Side-chain changes in a nanobody against acetaldehyde dehydrogenase

The target was acetaldehyde dehydrogenase from Burkholderiales, possibly a single domain of it.

Target sequence: MTSTREAVVATPHALRVIGELQQRHGALMFYQSHGCCDGSTPMCFVQGEMGLNASDVLLGQIGGVPFYASEAQAEYLQATQLVIDVGQGSLGTFSLEDADGLHFKALSRLWPEPEALPEAQPPRG

Starting nanobody, numbered sequentially along the chain: QVQLQESGGGLVQAGGSLRLSCAASGYNVEDSNMGWYRQAPGKEREFVAAIMKKDLLLYADSVKGRFTISRDNAKNTVYLQMNSLKPEDTAVYYCAATDPGDRKQRYWGQGTQVTVSS

Here is the predicted structure of the unmutated complex.
């Protein structure tokens, strides 16, 4: 973790896979849409291979690769940190790691509580 | 309406060849990522090959060197040439595509059976 609060981070395994894909393919991009079933799987493409909608949101970067999400997914994730990991098996998303028999996957966790603030408001009765 | 129609499946002896075709209507194959997945009975669907919008070709390790994906933009069709077929290639083969502008739109054909006898 860096010293700043990040909306999306990656495990060491995911960072290694990202590095291998960058070496093989050059500049990359990540995208995660809101959906049921397999629609919420993060996907990795060559930068520019996938067009972005005007409503898509840049959540941050992992391994130096921009990570985008649909507006609906970004709203769903407001209170959580997204952690990107790697699993075995291809999920049929046309993500670049599909050909290696792998898939990126996302886990959500609560962000740490913000630093305590001074009590400035009166108690409610 | 977007439709994908597979053809070219069938029964073939091990070592033989088949060519699958996926004819698209309702969008331009040149503008999308297209490819093939397959599913054997009792197994999960697995990636076979893809031709990406910018002509990047991807293959599963199990088919590399034996299968070739290609695109004919004039016929709005994607092909999978399958050579040196093995019994483990037996599966229903599905053509798939994604819309380059709407990444949650995924289109699948109904599948074509490939059976490789020993």
């Amino acid at each position: 973790m860096t010293s700043t609060r990040e909306a999306v981070v990656a495990t060491p395994h995911a960072l290694r896979v990202i590095g291998e894909l960058q070496q093989r393919h050059g500049a990359l991009m990540f995208y995660q849409s809101h959906g049921c079933c397999d629609g919420s799987t993060p996907m990795c493409f060559v930068q520019g291979e996938m067009g972005l909608n005007a409503s898509d949101v840049l959540l941050g970067q992992i391994g130096g690769v921009p990570f985008y999400a649909s507006e609906a997914q970004a709203e769903y994730l407001q209170a959580t940190q997204l952690v990107i990991d790697v699993g075995q098996g291809s999920l049929g998303t046309f993500s670049l790691e599909d050909a290696d028999g792998l898939h990126f996957k996302a886990l959500s966790r609560l962000w740490p509580e913000p630093e305590a603030l001074p009590e400035a408001q009166p108690p409610r009765g | 309406q977007v439709q994908l129609q597979e053809s070219g499946g069938g029964l073939v002896q091990a070592g033989g060849s088949l060519r699958l075709s996926c004819a698209a209507s309702g969008y331009n194959v040149e503008d999308s990522n297209m490819g093939w997945y397959r599913q054997a009975p009792g197994k999960e669907r697995e990636f076979v090959a893809a031709i990406m919008k910018k002509d990047l070709l991807l293959y599963a390790d199990s088919v590399k060197g034996r299968f070739t994906i290609s695109r004919d933009n004039a016929k709005n069709t994607v092909y999978l040439q399958m050579n040196s077929l093995k019994p483990e290639d037996t599966a229903v083969y599905y053509c798939a595509a994604t819309d380059p502008g709407d990444r949650k739109q995924r289109y699948w054909g109904q599948g074509t059976q490939v059976t490789v006898s020993s």

None of these binders was made or tested, and all structures and binding outcomes are computed predictions.

Trial 1 changed the binder's CDR2 residue Leu58, which lay against target Leu96, to Ile, and CDR3 residue Pro100, which had no lasting contact, to Gly. Carrying Leu58Ile and Pro100Gly, the binder was predicted to bind about like the starting design, which remained the running best. Ile58 kept the Leu96 contact, Gly100 grazed target Met50, and the binder's Asp102 backbone gained a hydrogen bond to target Ser33, with no evident net benefit.

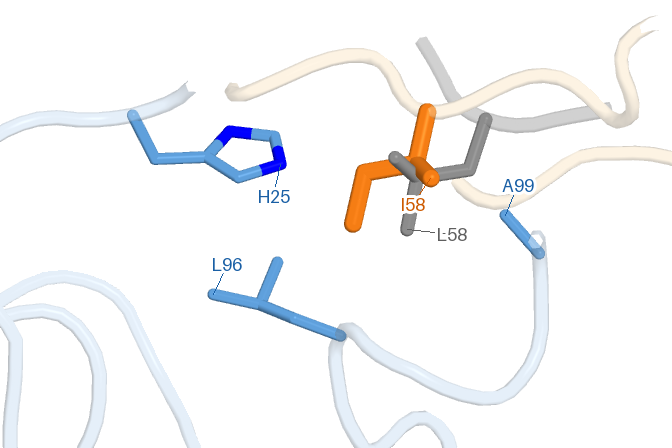
Leu58Ile near target His25, Leu96 and Ala99, with the old side chain gray, the new one orange and target residues blue. These views use one predicted model apiece and draw its polar contacts as dashes; the description keeps to bonds found in a majority of the models.

Trial 2 made Met34Ser in CDR1, where the methionine only brushed target Phe94. When binding was modelled, the variant bound more strongly than the running best and replaced it. Ser34 touched Phe94 just as lightly, so the contacts did not explain the gain.

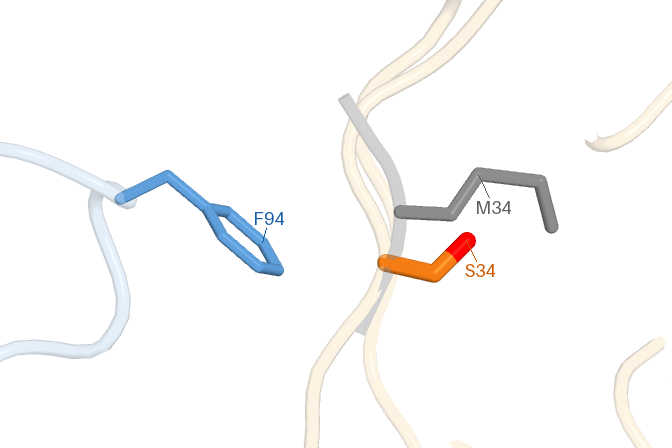
Met34Ser beside target Phe94.

Trial 3 combined Ser34Thr with Ala50Leu in CDR2. The serine had skimmed target Phe94, and the alanine had rested against it. What the pair did was greatly reduce predicted binding, and it was dropped. The variant could not be placed reliably on the target. Branched side chains may have fitted poorly around Phe94, but neither change could be blamed alone.

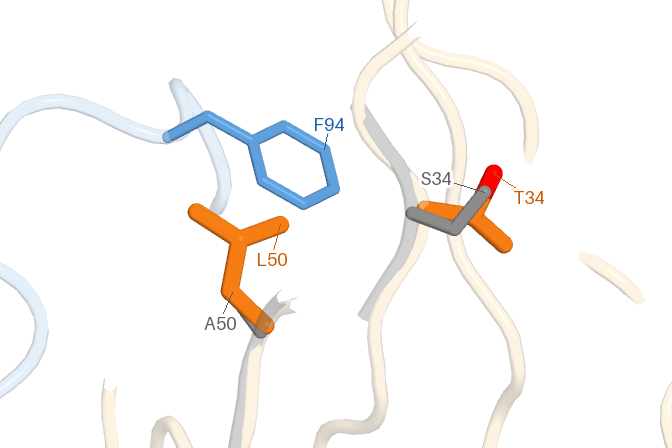
Ala50Leu and Ser34Thr near target Phe94, with the variant laid onto the earlier design's pose.

Trial 4 made Thr98Ala and Gly101Asn in CDR3. Thr98 had lain against target Phe94, while Gly101 had no persistent contact. With both changes, the binder was predicted to bind better and became the running best. Ala98 still met Phe94, and Asn101 found no steady partner. A small nonpolar side chain may suit the aromatic ring, although the two effects were not separated.

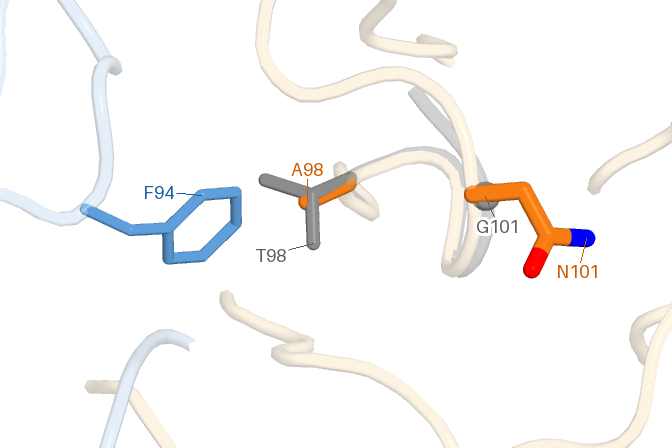
Thr98Ala and Gly101Asn with target Phe94.

Trial 5 paired Ser34Thr, at the light contact with target Phe94, with Arg103Gly in CDR3. Arg103 had lain against target Tyr31 and Met50, hydrogen-bonded to Tyr31 and the Gly51 backbone, and formed a salt bridge with Asp56. The variant was computed to bind less strongly than the running best and was set aside. Thr34 behaved like serine, but Gly103 only grazed target Met43 and Thr93, and the binder's Met52 lost contact with target Glu49. Removal of the arginine's charge and reach was the likelier cause.

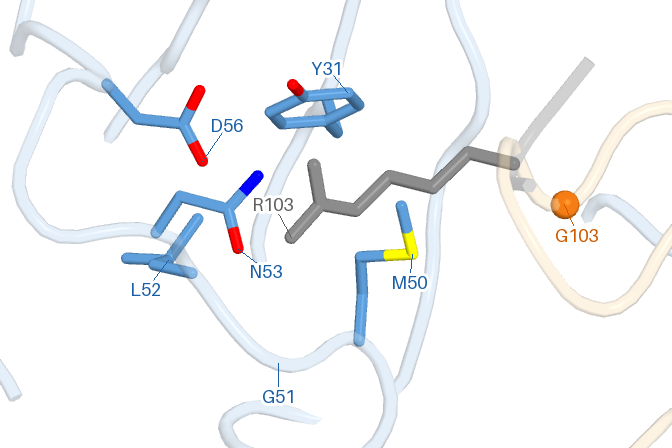
Arg103Gly among target Tyr31, Met50, Gly51, Leu52, Asn53 and Asp56.

Trial 6 made Ala50Tyr alone, replacing the methyl group that met target Phe94. The change sharply reduced predicted binding and was not kept. Tyr50 contacted target Phe94 and Asp98, hydrogen-bonding to the former's backbone and to the latter. The binder's framework Tyr37 gained a bond to the target Gly92 backbone but lost its packing with Asp98, and binder Met52 lost target Phe45. The ring may have disturbed these neighbours, so that added bonds did not mean a better fit.

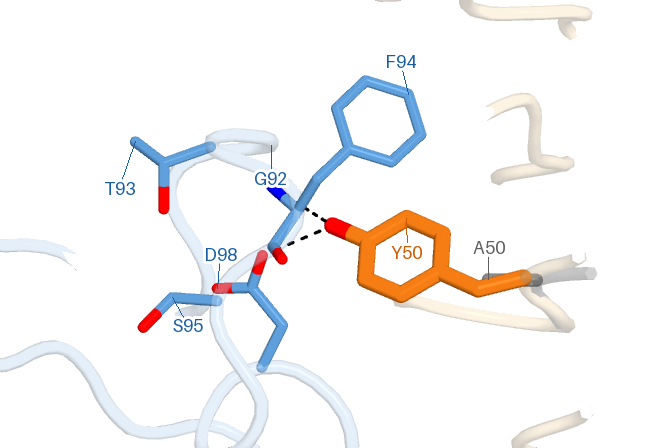
Ala50Tyr beside target Gly92, Thr93, Phe94, Ser95 and Asp98.

Trial 7 made Ala50Gly and Ala98Thr, altering two alanines that both touched target Phe94. Carrying these changes, the binder was predicted to bind far worse than the running best, which stood. Gly50 no longer reached the target, while Thr98 kept the Phe94 contact and binder Tyr37 gained one. A gap at position 50, the reversal of Thr98Ala, or both may have been responsible.

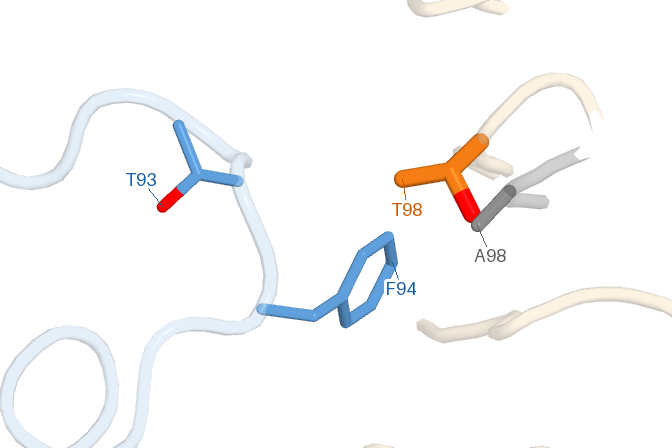
Ala98Thr near target Thr93 and Phe94.

Trial 8 made Met52Phe in CDR2, where the methionine spanned target Phe45, Glu49 and Phe94. In the model, the variant bound far less strongly than the running best and was discarded. No dependable binding arrangement emerged, leaving no contacts to explain the loss.

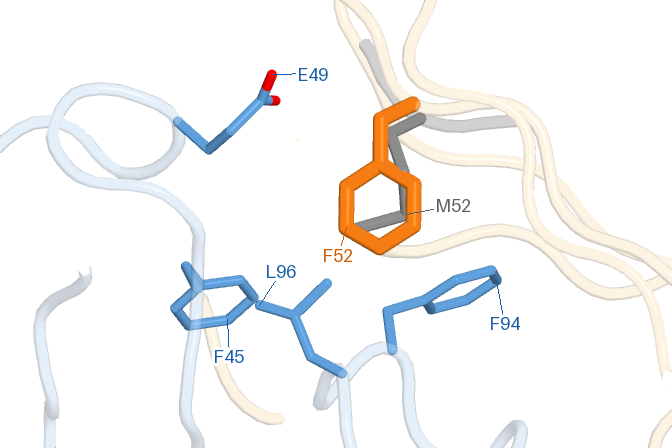
Met52Phe among target Phe45, Glu49, Phe94 and Leu96.

Trial 9 made Met52Tyr at the same site, against target Phe45, Glu49 and Phe94. This change boosted predicted binding and entered the running best. Tyr52 preserved the methionine's contacts and added a hydrogen bond to the Phe94 backbone, while binder Leu58 gained contact with target Ala99. Since tyrosine differs from phenylalanine only by a hydroxyl, that bond probably secured the ring in this partly polar site.

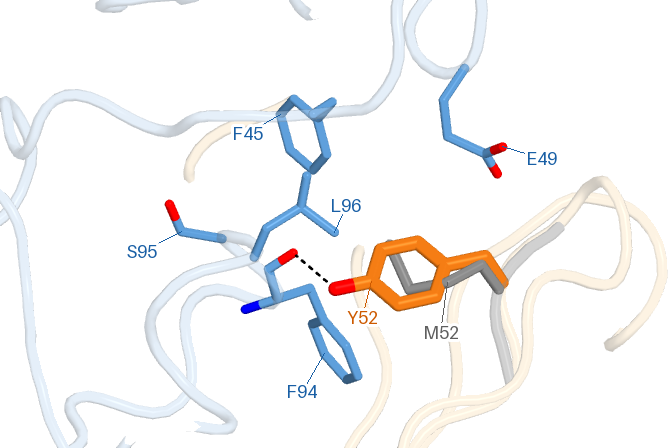
Met52Tyr among target Phe45, Glu49, Phe94, Ser95 and Leu96.

Trial 10 combined Ala50Tyr, at the contact with target Phe94, and Arg103Gly, at the residue engaging target Tyr31, Met50, Gly51 and Asp56. The binder carrying both was predicted to bind far worse than the running best and was not retained. Tyr50 again bonded to target Phe94 and Asp98, but Gly103 made only glancing contacts. The binder's Arg106 and Trp108 also lost target Thr93 and Gly92, respectively. Loss of the arginine may have loosened CDR3, though the tyrosine could have contributed.

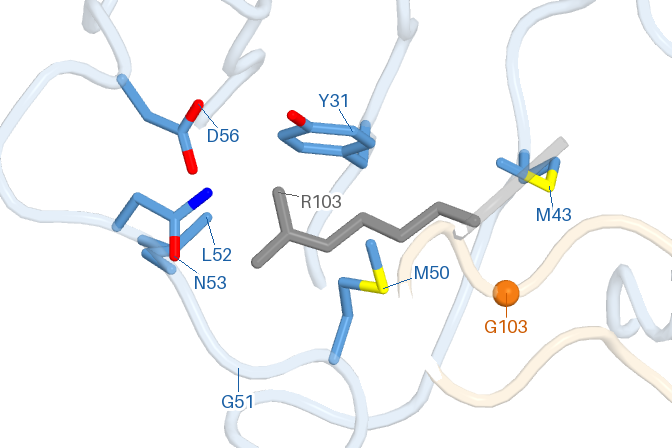
Arg103Gly with target Tyr31, Met43, Met50, Gly51, Leu52, Asn53 and Asp56.

Trial 11 made Tyr52Leu and Leu56Ser in CDR2. Tyr52 had engaged target Phe45, Glu49 and Phe94, and Leu56 had rested on target His25. Modelled binding was far weaker than for the running best, which was unchanged. Leu52 reached only Glu49, and Ser56 exchanged the His25 contact for a hydrogen bond to Glu49. The backbones of binder Lys53 and Lys54 lost their bonds to Glu49, and binder Leu58 lost target Ala99. The smaller side chains apparently failed to hold the loop in place.

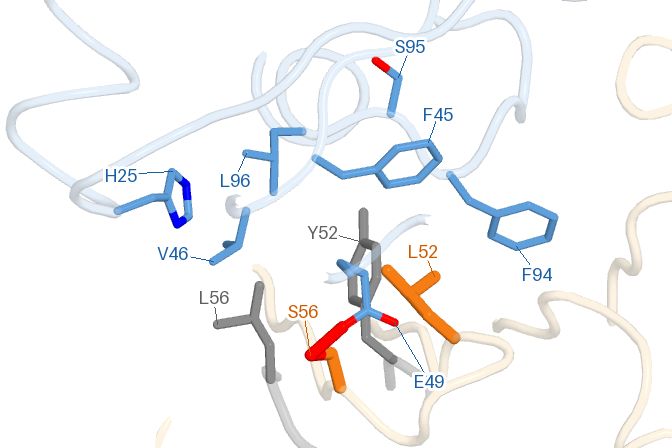
Tyr52Leu and Leu56Ser near target His25, Phe45, Val46, Glu49, Phe94, Ser95 and Leu96.

Trial 12 made Gln105Pro in CDR3, at a residue with no regular target contact. What the change did was severely reduce predicted binding, and it was dropped. The model found no convincing placement for the variant. Proline restricts the backbone and lacks an amide hydrogen, so it may have distorted the loop that presents the binder's Arg103.

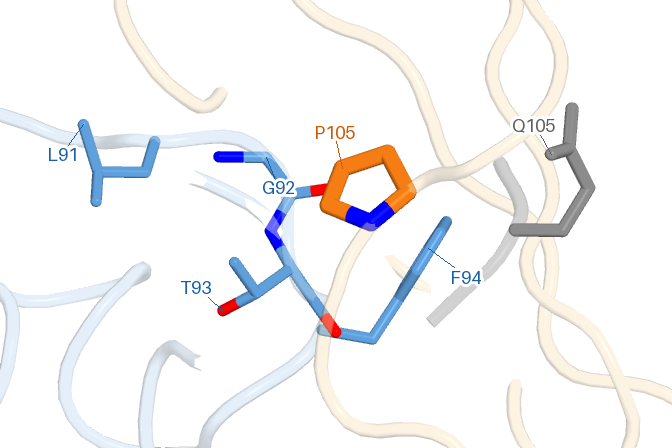
Gln105Pro near target Leu91, Gly92, Thr93 and Phe94, with the variant laid onto the earlier design's pose.

Trial 13 made Gly35Trp in CDR1, where the glycine lay just within reach of target Phe94. Carrying Gly35Trp, the binder was predicted to bind far worse than the running best, so glycine stayed. The variant's position on the target was uncertain. The bulky indole probably took up space needed by Phe94.

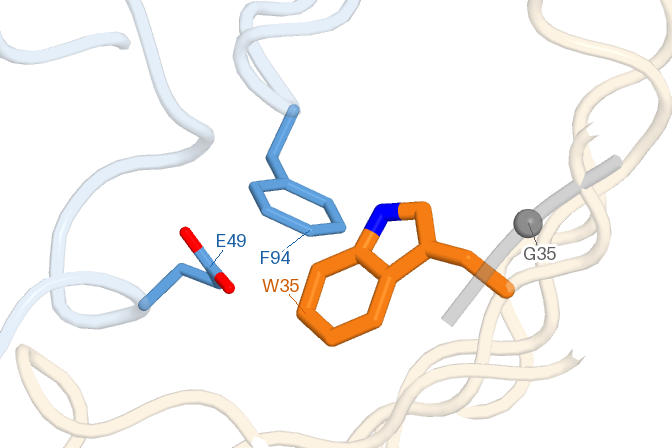
Gly35Trp near target Glu49 and Phe94.

Trial 14 made Lys54Tyr in CDR2. The lysine had hydrogen-bonded to the target Gly48 backbone, lain against target Glu49, and bonded to Glu49 through its own backbone. The variant was computed to bind much less strongly than the running best and was set aside. Tyr54 still touched Glu49, but the hydrogen bonds disappeared, as did that from the binder's Lys53 backbone to Glu49. A flexible, positively charged side chain seemed better suited to this acidic loop.

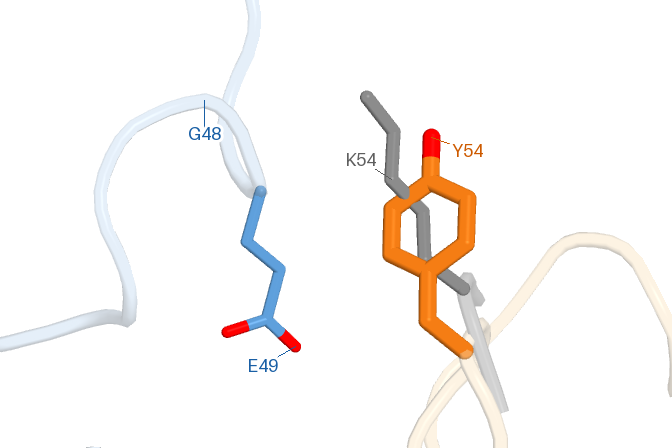
Lys54Tyr beside target Gly48 and Glu49.

Trial 15 paired Ala50Tyr, at the contact with target Phe94, with Asp55Gly, at a CDR2 residue without a steady partner. Together the changes boosted predicted binding and gave a new running best. Tyr50 bonded to the target Phe94 backbone and Asp98 as before, and Gly55 made no lasting contact. Binder Tyr37 traded packing with target Asp98 for Ser90, and binder Arg106 gained a bond to the target Thr93 backbone. Unlike trial 6, this variant had Tyr52, and unlike trial 10, it kept Arg103. Glycine may also have relaxed CDR2 or removed a repulsive charge, but neither change could be credited alone.

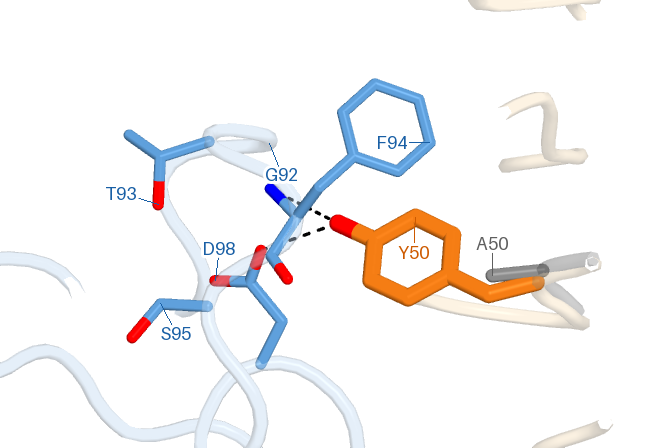
Ala50Tyr with target Gly92, Thr93, Phe94, Ser95 and Asp98.

Trial 16 made Leu58Tyr and Lys104Leu. Leu58 had rested on target Leu96 and Ala99, while Lys104 in CDR3 had touched target Ser33 and Gly39 and bonded to the His34 backbone. With these changes, the binder was predicted to bind far worse than the running best, and neither was kept. Tyr58 retained the leucine's contacts and added bonds to target Arg24, His25 and the Leu96 backbone, whereas Leu104 kept only Ser33. The lost lysine interactions or a poorly accommodated ring could account for the result.

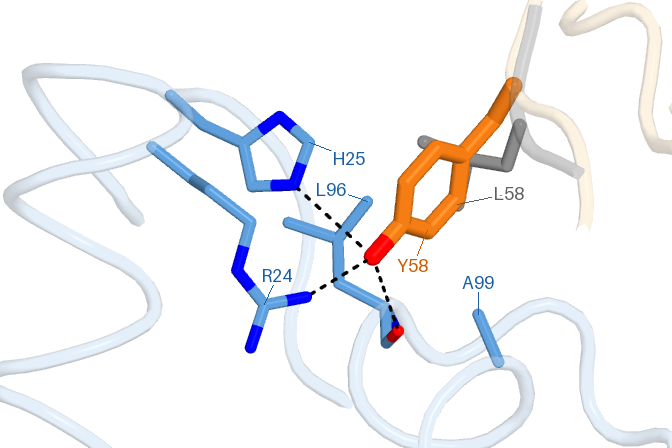
Leu58Tyr among target Arg24, His25, Leu96 and Ala99.

The best design overall came from trial 15 and carried Met34Ser, Ala50Tyr, Met52Tyr, Asp55Gly, Thr98Ala and Gly101Asn. It was predicted to bind far better than the starting design, with a confidently modelled interface.

Final sequence: QVQLQESGGGLVQAGGSLRLSCAASGYNVEDSNSGWYRQAPGKEREFVAYIYKKGLLLYADSVKGRFTISRDNAKNTVYLQMNSLKPEDTAVYYCAAADPNDRKQRYWGQGTQVTVSS

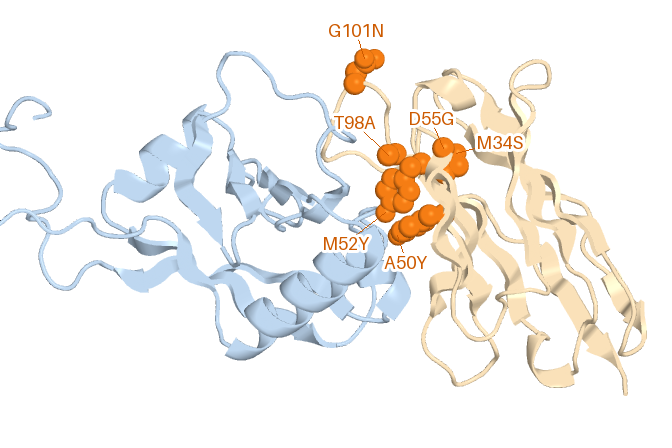
The final complex, with the target pale blue, the binder pale orange and side chains that differ from the start as orange spheres.

The predictions favored a binder that enclosed target Phe94 and hydrogen-bonded to its backbone. Tyrosine was preferred at binder position 52, along with small residues at 34 and 35 and, less certainly, alanine at 98. Tyrosine at 50 was favored only in the design that also held Tyr52, Gly55 and Arg103. Framework Tyr37 and Phe47 met target Asp98, and an aliphatic residue at 58 covered target Leu96. At the edges, the predictions favored long, basic side chains: Lys54 at target Gly48 and Glu49, Arg103 at target Tyr31 and Asp56, and possibly Lys104 at the target His34 backbone. They disfavored tryptophan at 35, phenylalanine at 52, proline at 105, and variants that stripped the side chain from 50 or 103. Extra hydrogen bonds alone were no assurance of stronger predicted binding.